# Tuning a minibinder against rhabdoid tumor deletion region protein 1

The target was rhabdoid tumor deletion region protein 1 from Eptatretus burgeri, possibly a single domain of it.

Target sequence: MGSSTVDKCEAIMAFPRLSQQMPPTVEQDKAPLAYGQRAIPKLNEDLLSTDVKLRQQTLRSLCDMLHDHQLVTQVIKEGCVENLKYLLLDSDAVVREKTTEAFAILALSYIGSMACLKGDVIIPLSHIFEDDFTACRQNAHVVIERLSKTPQGTW

Starting binder: SGILKIVDRFLPKIKKQFKQAQEEAKSSGDDDDASKDYIEMLALIIKQLEELQKELKEEEESQ

Predicted starting complex, target first:
Amino acid sequence: MGSSTVDKCEAIMAFPRLSQQMPPTVEQDKAPLAYGQRAIPKLNEDLLSTDVKLRQQTLRSLCDMLHDHQLVTQVIKEGCVENLKYLLLDSDAVVREKTTEAFAILALSYIGSMACLKGDVIIPLSHIFEDDFTACRQNAHVVIERLSKTPQGTW
Amino acid sequence: SGILKIVDRFLPKIKKQFKQAQEEAKSSGDDDDASKDYIEMLALIIKQLEELQKELKEEEESQ
């Protein structure tokens, strides 16, 4: 351990590109979910876990993945929207907040918006307008507004 | 309270787009999958926004 620290300092001065020649760090630098598409089936299962902490953690991971438009199509194909719709009724406020956040991110693209509409999510989301948590209410408002604007992007 | 304003603002525009898309599909005679998807999207959002509008108005009347 100590010798590697000394070697690192000397290597940095002599070979400044050494730290950049670690290809696995490229995958580690991409996103917290370096196993993106491979993780989606497992994430979909964990959305319905009886362990509330696992549901919360899974939703955080899913929200991160949904910002990558390349992954949105696979998340939809896996059937995650139906499970997210169910989670709007979750007793845990963090689960409801992250679930509404996931819908808000989905509504940023045509494909995600269509999946929400095909999933009949507007009415379940409208019930969140009376949620005790401000973040849940704000997220639900954003989703309804974005879904309402979807046709405007096509004329 | 602001949600009803959003629905009231967008629903008429979406209904107009729906009529226009249906008329264009009939007059062109093309069975274009993109046009069918667009018409389906408009029908889905109209259905759900009309139901939301109904529920929000019923809640106001019950108070």
């Amino acid at each position: 351990m100590g010798s590697s620290t000394v070697d690192k300092c000397e290597a940095i001065m002599a070979f400044p590109r050494l730290s950049q020649q670690m290809p696995p760090t490229v995958e580690q630098d991409k996103a917290p979910l370096a196993y993106g598409q491979r993780a989606i089936p497992k994430l979909n299962e964990d959305l319905l876990s009886t362990d509330v902490k696992l549901r919360q953690q899974t939703l955080r991971s899913l929200c991160d993945m949904l910002h990558d438009h390349q992954l949105v199509t696979q998340v939809i194909k896996e059937g995650c929207v139906e499970n997210l719709k169910y989670l709007l009724l979750d007793s845990d406020a963090v689960v409801r907040e992250k679930t509404t956040e996931a819908f808000a991110i989905l509504a940023l693209s045509y494909i995600g918006s269509m999946a929400c509409l095909k999933g009949d999510v507007i009415i379940p989301l409208s019930h969140i307008f009376e949620d005790d948590f401000t973040a849940c209410r704000q997220n639900a408002h954003v989703v309804i507004e974005r879904l309402s604007k979807t046709p405007q992007g096509t004329w | 309270s602001g949600i009803l304003k959003i629905v009231d603002r967008f629903l008429p525009k979406i209904k107009k787009q729906f009529k226009q898309a249906q008329e264009e599909a009939k007059s062109s005679g093309d069975d274009d999958d993109a046009s069918k998807d667009y018409i389906e999207m408009l029908a889905l959002i109209i259905k759900q926004l009309e139901e939301l509008q109904k529920e929000l108005k019923e809640e106001e009347e019950s108070q």

All structures and binding effects described here were predicted by computer, and none was measured.

## Candidate 1: Leu44Met and Glu51Asp

Leu44Met with Glu51Asp scored far below the starting design. On the binder's second helix, Leu44 had rested against the target's Leu117 and Lys118, and Glu51 against its Ile123. Both substitutions look conservative, yet the variant could not be placed reliably on the target, and neither could be blamed alone. The start remained the running best.

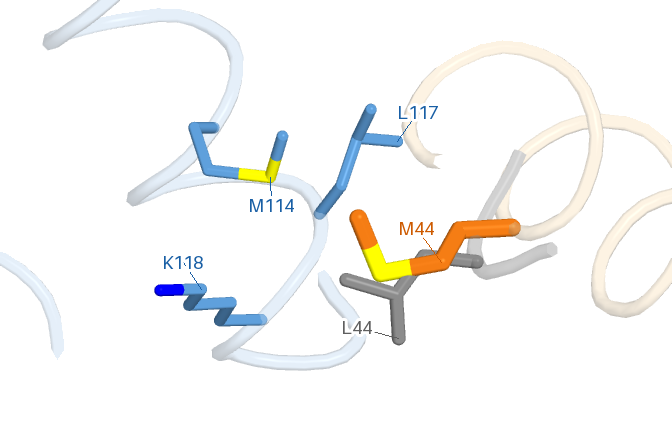
Leu44Met beside target Met114, Leu117 and Lys118, with the old side chain in gray, the new one in orange and target residues in blue. Each close-up shows one of several predicted models, with close polar atoms joined by dashes; the text counts only contacts that most of the models share.

## Candidate 2: Lys13Ser and Leu44Asp

Combining Lys13Ser and Leu44Asp was predicted to diminish binding sharply. Lys13, on the binder's first helix, had only grazed target Gln152, while Asp44 brought a charge to a spot beside the greasy target Leu117. Burying a carboxylate is costly, which may explain the result, but no trustworthy binding position emerged to check this. Both were discarded.

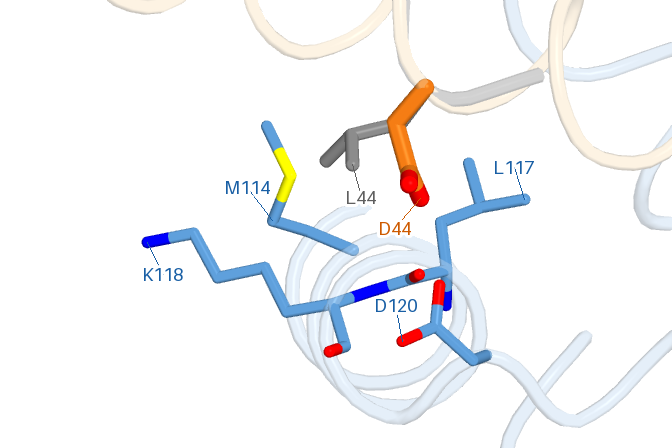
Leu44Asp laid onto the earlier design's pose, near target Leu117, Lys118 and Asp120.

## Candidate 3: Ile14Thr

Ile14Thr scored above the start and became the running best. The smaller, more polar threonine touched target Pro151 just as isoleucine had, while binder Gln48 lost a hydrogen bond to the backbone of target Val121. These contacts did not explain the gain.

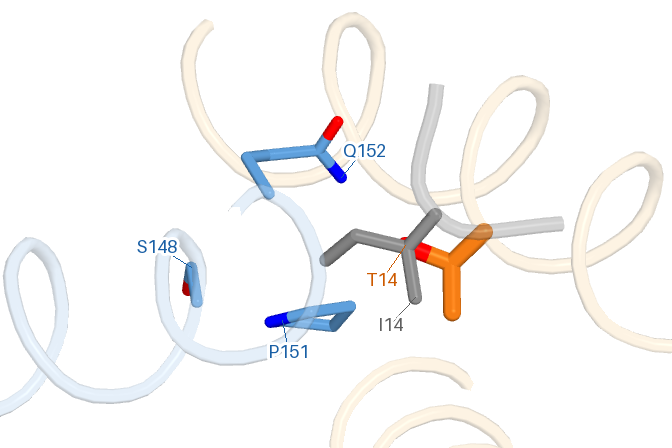
Ile14Thr with target Ser148, Pro151 and Gln152.

## Candidate 4: Met41Val

Met41Val was expected to hurt badly, and was dropped. From the second helix, methionine had reached the target's Tyr110, Met114, Thr150 and Pro151. With valine, the predicted placement became unreliable. A short, branched side chain probably could not span this largely nonpolar surface, and valine also suits a helix less well.

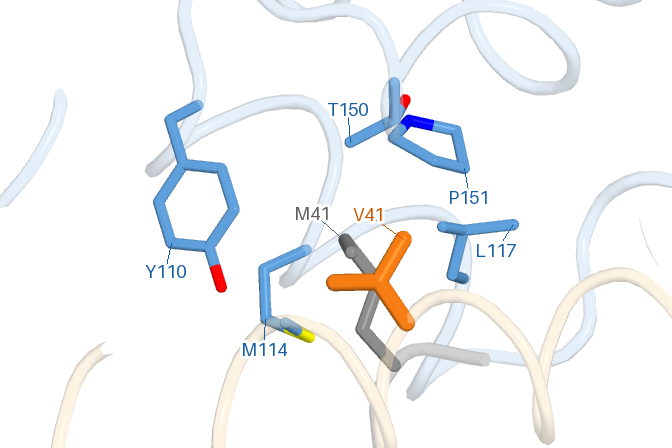
Met41Val among target Tyr110, Met114, Leu117, Thr150 and Pro151.

## Candidate 5: Ile3Leu and Leu42Gln

Together, Ile3Leu and Leu42Gln were predicted to boost binding, and both were carried forward. Binder residue 3 kept target Phe129 but traded His141 and Ile144 for Ser126. Binder residue 42 left target Pro151 and only brushed Thr150.

Elsewhere, binder Ile6 reached target Ile144, Met41 reached target Ser113, and the backbone of Asp37 hydrogen-bonded to target Tyr110, although Leu52 lost target Ile122. The benefit may have come from this broader resettling.

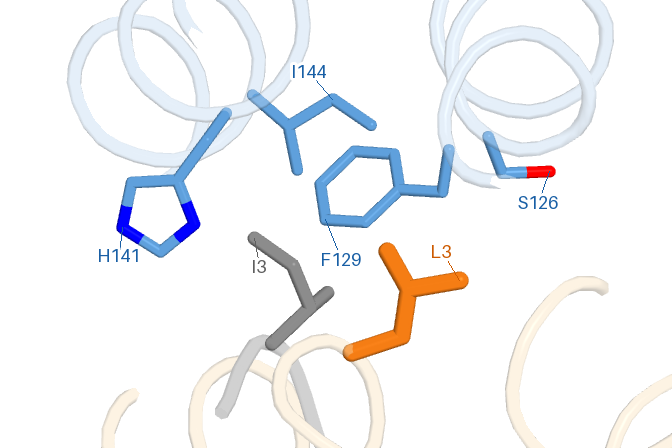
Ile3Leu near target Ser126, Phe129, His141 and Ile144.

## Candidate 6: Arg9Gln and Leu44Tyr

The pairing of Arg9Gln and Leu44Tyr scored well below the running best and was rejected. Binder Arg9 had made only glancing contact with target Glu145, whereas Leu44 had sat against target Leu117 and Lys118. A bulky ring with a hydroxyl might fit poorly there, but the predicted complex was too uncertain to show the cause.

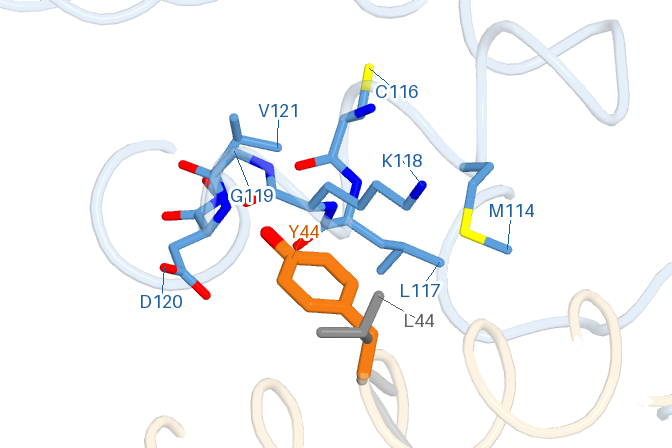
Leu44Tyr laid onto the earlier design's pose, near target Met114, Leu117, Lys118 and Asp120.

## Candidate 7: Leu3Gln and Tyr38Arg

Leu3Gln plus Tyr38Arg was expected to hurt, so neither was kept. Gln3 hydrogen-bonded to target Ser126 but gave up leucine's contact with Phe129. Arg38 retained target Thr150 while losing tyrosine's contact with Pro151 and its hydrogen bond to Gln152.

The binder also moved, gaining contacts along its first helix while its Leu52 and Glu55 left target Ile123. The new contacts apparently did not repay the lost packing.

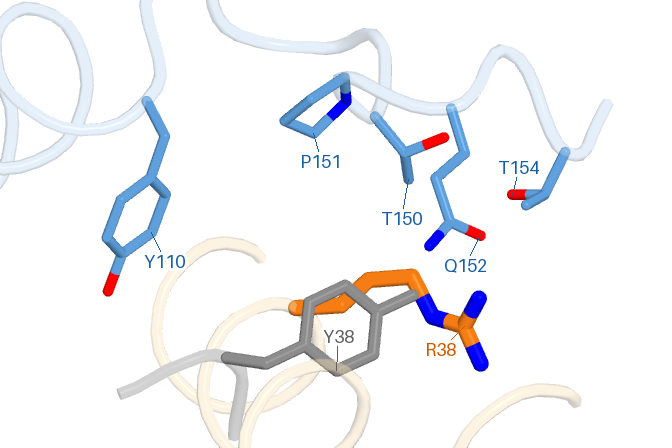
Tyr38Arg beside target Thr150, Pro151 and Gln152.

## Candidate 8: Phe10Tyr and Ile45Leu

With Phe10Tyr and Ile45Leu, the binder scored above the running best and replaced it. Phe10 had touched the target's Ser148 and Lys149. Tyr10 lay along Ile144, Glu145 and Ser148 instead, and its added hydroxyl allowed a hydrogen bond to Glu145. Leu45 kept isoleucine's contact with target Leu117 and added Ile122 and Ser148.

Binder Lys13 also gained a hydrogen bond to the backbone of target Ser148, while Lys47 lost a salt bridge to target Asp120. Either substitution, or both, could have improved the fit.

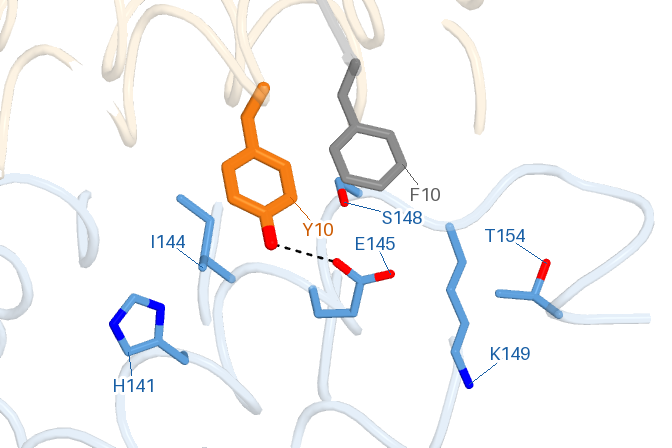
Phe10Tyr with target Ile144, Glu145, Ser148 and Lys149.

## Candidate 9: Gln17Asn and Glu51Phe

Gln17Asn and Glu51Phe were jointly predicted to boost binding, giving a new running best. The shorter Asn17 preserved a hydrogen bond to the backbone of target Ser148 but let go of Thr150. Phe51 settled against target Ile123, which glutamate had only skimmed.

Nearby, binder Gln48 gained contact with Ile123 and a hydrogen bond to target Asp120, though Lys13 lost its bond to the Ser148 backbone. Covering an isoleucine with a nonpolar ring was a plausible benefit, but it was not tested alone.

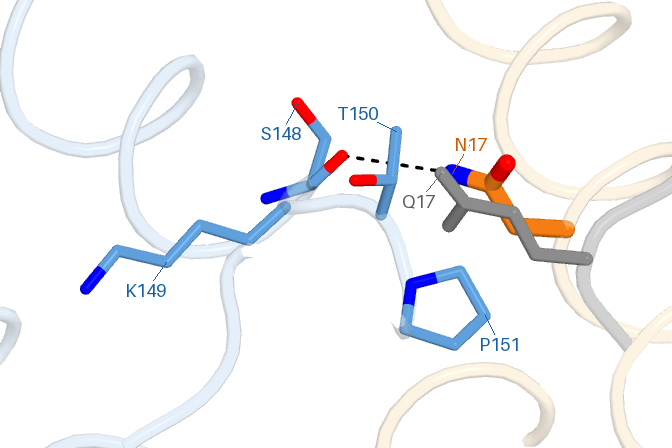
Gln17Asn near target Ser148, Lys149, Thr150 and Pro151.

## Candidate 10: Glu40Phe

Glu40Phe scored about level with the running best and was not adopted. Glutamate had touched target Met114 and formed a salt bridge with Lys118, and phenylalanine leaned on both residues. Nonpolar contact may have roughly compensated for the lost charge pair.

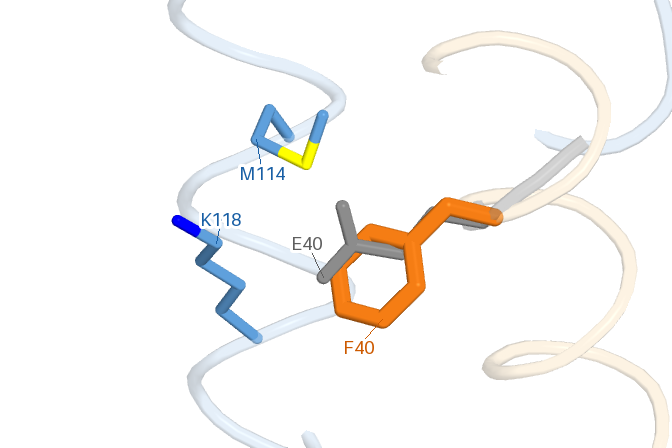
Glu40Phe beside target Met114 and Lys118.

## Candidate 11: Ala34Asp

Predicted binding was essentially unchanged by Ala34Asp, and alanine stayed. Neither side chain consistently reached the target from this part of the second helix. Binder Gln48 lost its hydrogen bond to target Asp120, which suggested that this bond was not essential.

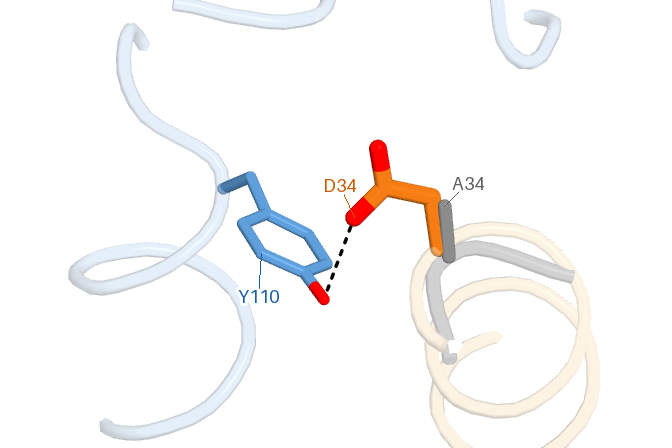
Ala34Asp with target Tyr110.

## Candidate 12: Lys13Glu and Leu44Met

Lys13Glu with Leu44Met was predicted to diminish binding and was set aside. By now, binder Lys13 formed a salt bridge with target Glu145 and a hydrogen bond with Ser148. Glu13 held neither, and its negative charge would be expected to repel Glu145.

Met44 kept leucine's contacts with target Leu117 and Lys118, although binder Glu40 lost its salt bridge to Lys118. The charge reversal was the more obvious suspect, but methionine could also have contributed.

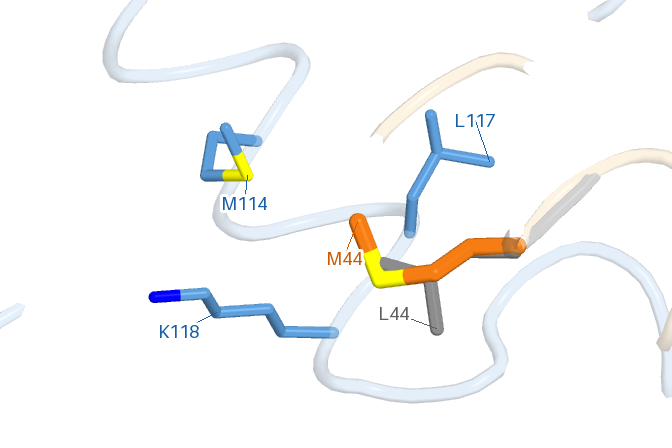
Leu44Met against target Met114, Leu117 and Lys118.

## Candidate 13: Ile6Asn

On its own, Ile6Asn scored far below the running best, which was retained. Isoleucine had nestled against the rings of target Phe129 and His141, whereas the polar asparagine found no lasting partner.

The binder slid into a different position, where its Leu3 and Leu52 found new contacts but Tyr10 and Lys13 both lost their bonds to target Glu145. Ile6 therefore seemed to be a hydrophobic anchor that kept the first helix aligned for those polar interactions.

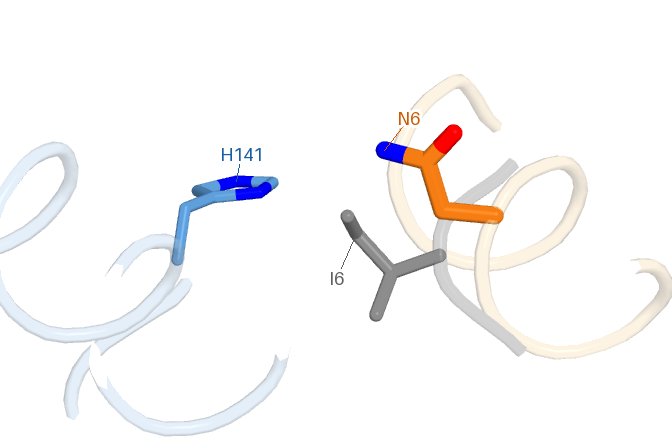
Ile6Asn near target His141, with the old binder laid onto the new pose.

## Candidate 14: Tyr38Ala and Phe51Arg

Tyr38Ala and Phe51Arg were expected to hurt severely, and both were discarded. Tyr38 had covered the target loop at Thr150, Pro151 and Thr154 and hydrogen-bonded to the backbone of Lys149. Alanine managed only a faint touch on Thr150. Arg51, in turn, hardly reached target Ile123, where phenylalanine had rested.

Binder Ile6, Lys13 and Gln48 lost interactions too. Removing both rings probably loosened the second helix at widely separated points, though their shares could not be told apart.

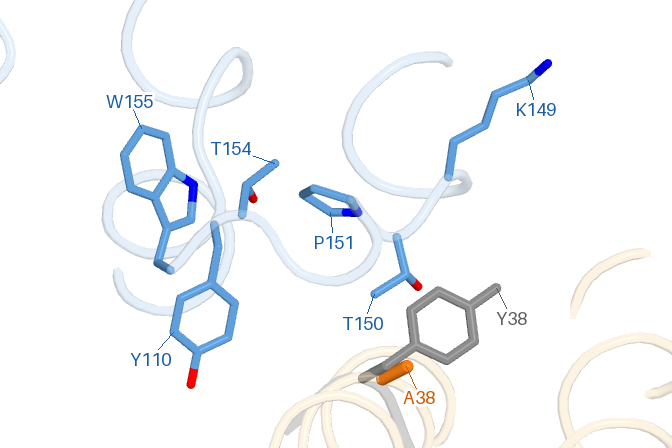
Tyr38Ala beside target Lys149, Thr150, Pro151 and Thr154.

## Candidate 15: Asp37Gln and Leu52Glu

A large drop in predicted binding followed Asp37Gln and Leu52Glu, so the running best stood. Gln37 only brushed the target's Tyr110 and Met114, against which aspartate had sat. Glu52 kept leucine's contact with target Ser126 and added a hydrogen bond to it, but lost Ile123. As in candidate 7, a new bond to Ser126 did not appear to offset lost packing.

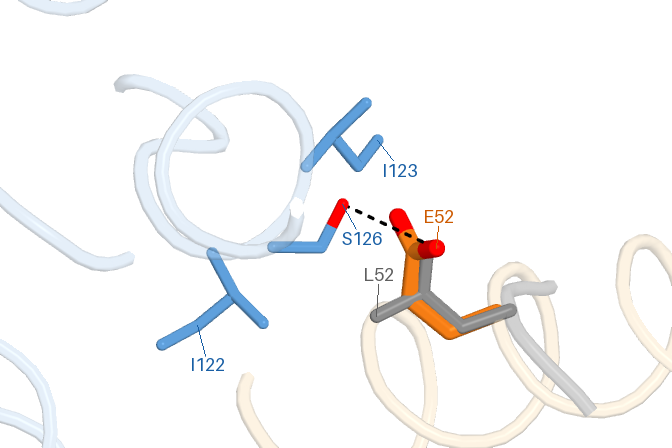
Leu52Glu with target Ile122, Ile123 and Ser126.

## Candidate 16: Leu44Ile and Phe51His

Leu44Ile and Phe51His together scored below the running best and were not kept. Ile44 held target Leu117 but lost Lys118, and binder Glu40 slipped off target Met114. His51 still touched target Ile123, though with a smaller, more polar ring. Isoleucine's earlier branching or histidine's weaker hydrophobicity could have been responsible.

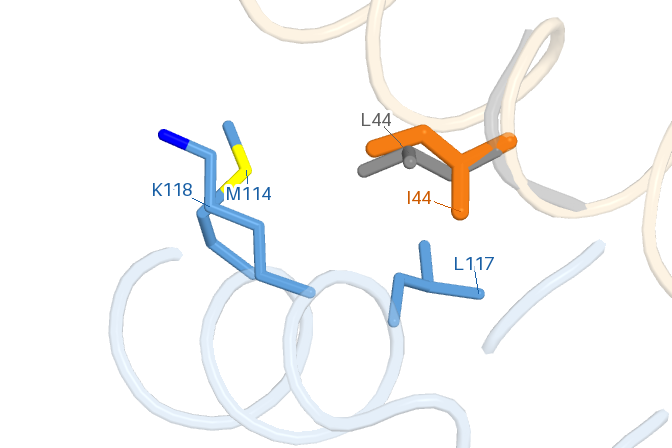
Leu44Ile near target Met114, Leu117 and Lys118.

## Candidate 17: Asp37Gln and Leu44Phe

The combination of Asp37Gln and Leu44Phe was expected to hurt and was rejected. Phe44 added target Met114 to leucine's contacts with Leu117 and Lys118. However, Gln37 left target Tyr110 and only grazed Met114, and binder Glu40 lost its salt bridge to Lys118. Whatever the larger ring offered, it seemingly did not outweigh the losses around it.

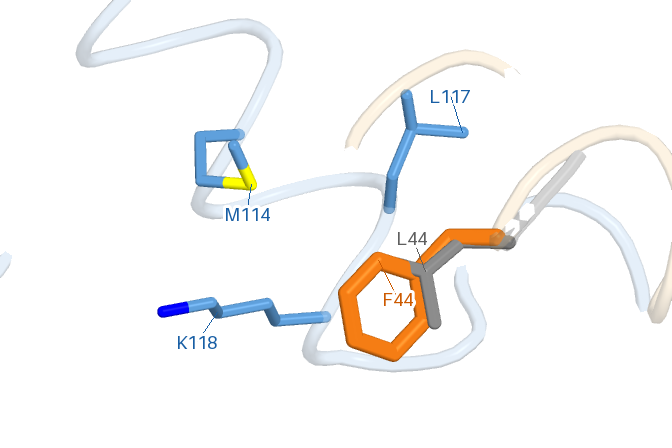
Leu44Phe against target Met114, Leu117 and Lys118.

## Candidate 18: Asp37Glu

Asp37Glu was predicted to make little difference, and aspartate stayed. The longer glutamate kept the contacts with target Tyr110 and Met114 and added a hydrogen bond to Tyr110. Binder Leu45 reached target Leu147, while Glu40 lost its salt bridge to target Lys118. These gains and losses may have cancelled.

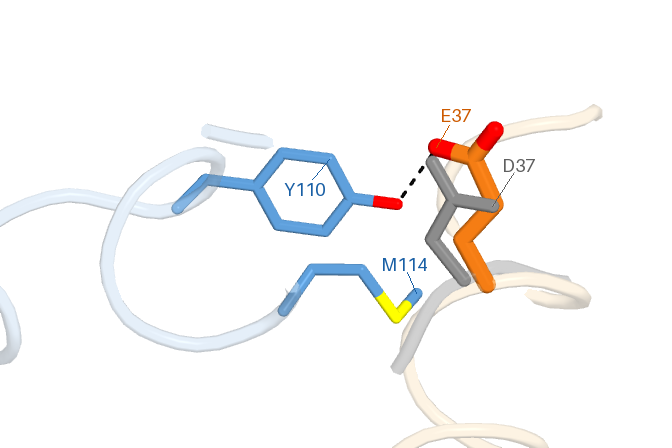
Asp37Glu beside target Tyr110 and Met114.

## The best design

Candidate 9 was the best overall, scoring far above the start with a confidently predicted interface. It carried Ile3Leu, Phe10Tyr, Ile14Thr, Gln17Asn, Leu42Gln, Ile45Leu and Glu51Phe.

Its sequence: SGLLKIVDRYLPKTKKNFKQAQEEAKSSGDDDDASKDYIEMQALLIKQLEFLQKELKEEEESQ

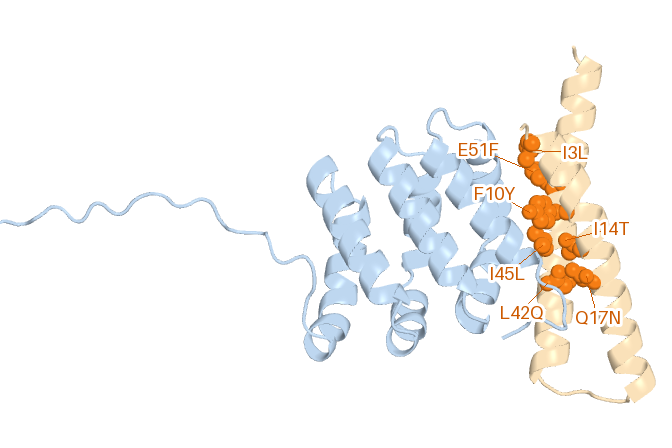
The whole final complex, with the target in pale blue, the binder in pale orange and side chains that differ from the start as orange spheres.

## What this target wants from a binder

The predictions favored two helices held by hydrophobic side chains. The clearest evidence came from single substitutions: binder position 6 preferred isoleucine to a polar residue against target Phe129 and His141, and position 41 preferred a long methionine to valine in the region of target Tyr110, Met114 and Leu117.

Evidence elsewhere came mostly from paired substitutions. On the first helix, it favored Leu3, along with Tyr10 and a positive Lys13 facing target Glu145, and Asn17 bonding to the backbone of target Ser148. On the second, it favored Tyr38 over the target loop around Pro151, Leu44 and Leu45 against target Leu117, and the nonpolar Phe51 and Leu52 over target Ile123. Binder Gln48, never varied, hydrogen-bonded to the backbone of target Leu117 and Ile122.

There was some freedom at the edges. Binder position 34 accepted alanine or aspartate, 40 accepted glutamate or phenylalanine, and 37 accepted either acid, although both candidates with glutamine there scored lower.

The predictions argued against shrinking the anchors, making them polar, or placing a negative charge opposite target Glu145. Trading nonpolar contact for a hydrogen bond to target Ser126 did not pay in either pairing. Every candidate that replaced binder Leu44 also scored lower, so leucine was the safest choice there, though each of them carried a second substitution.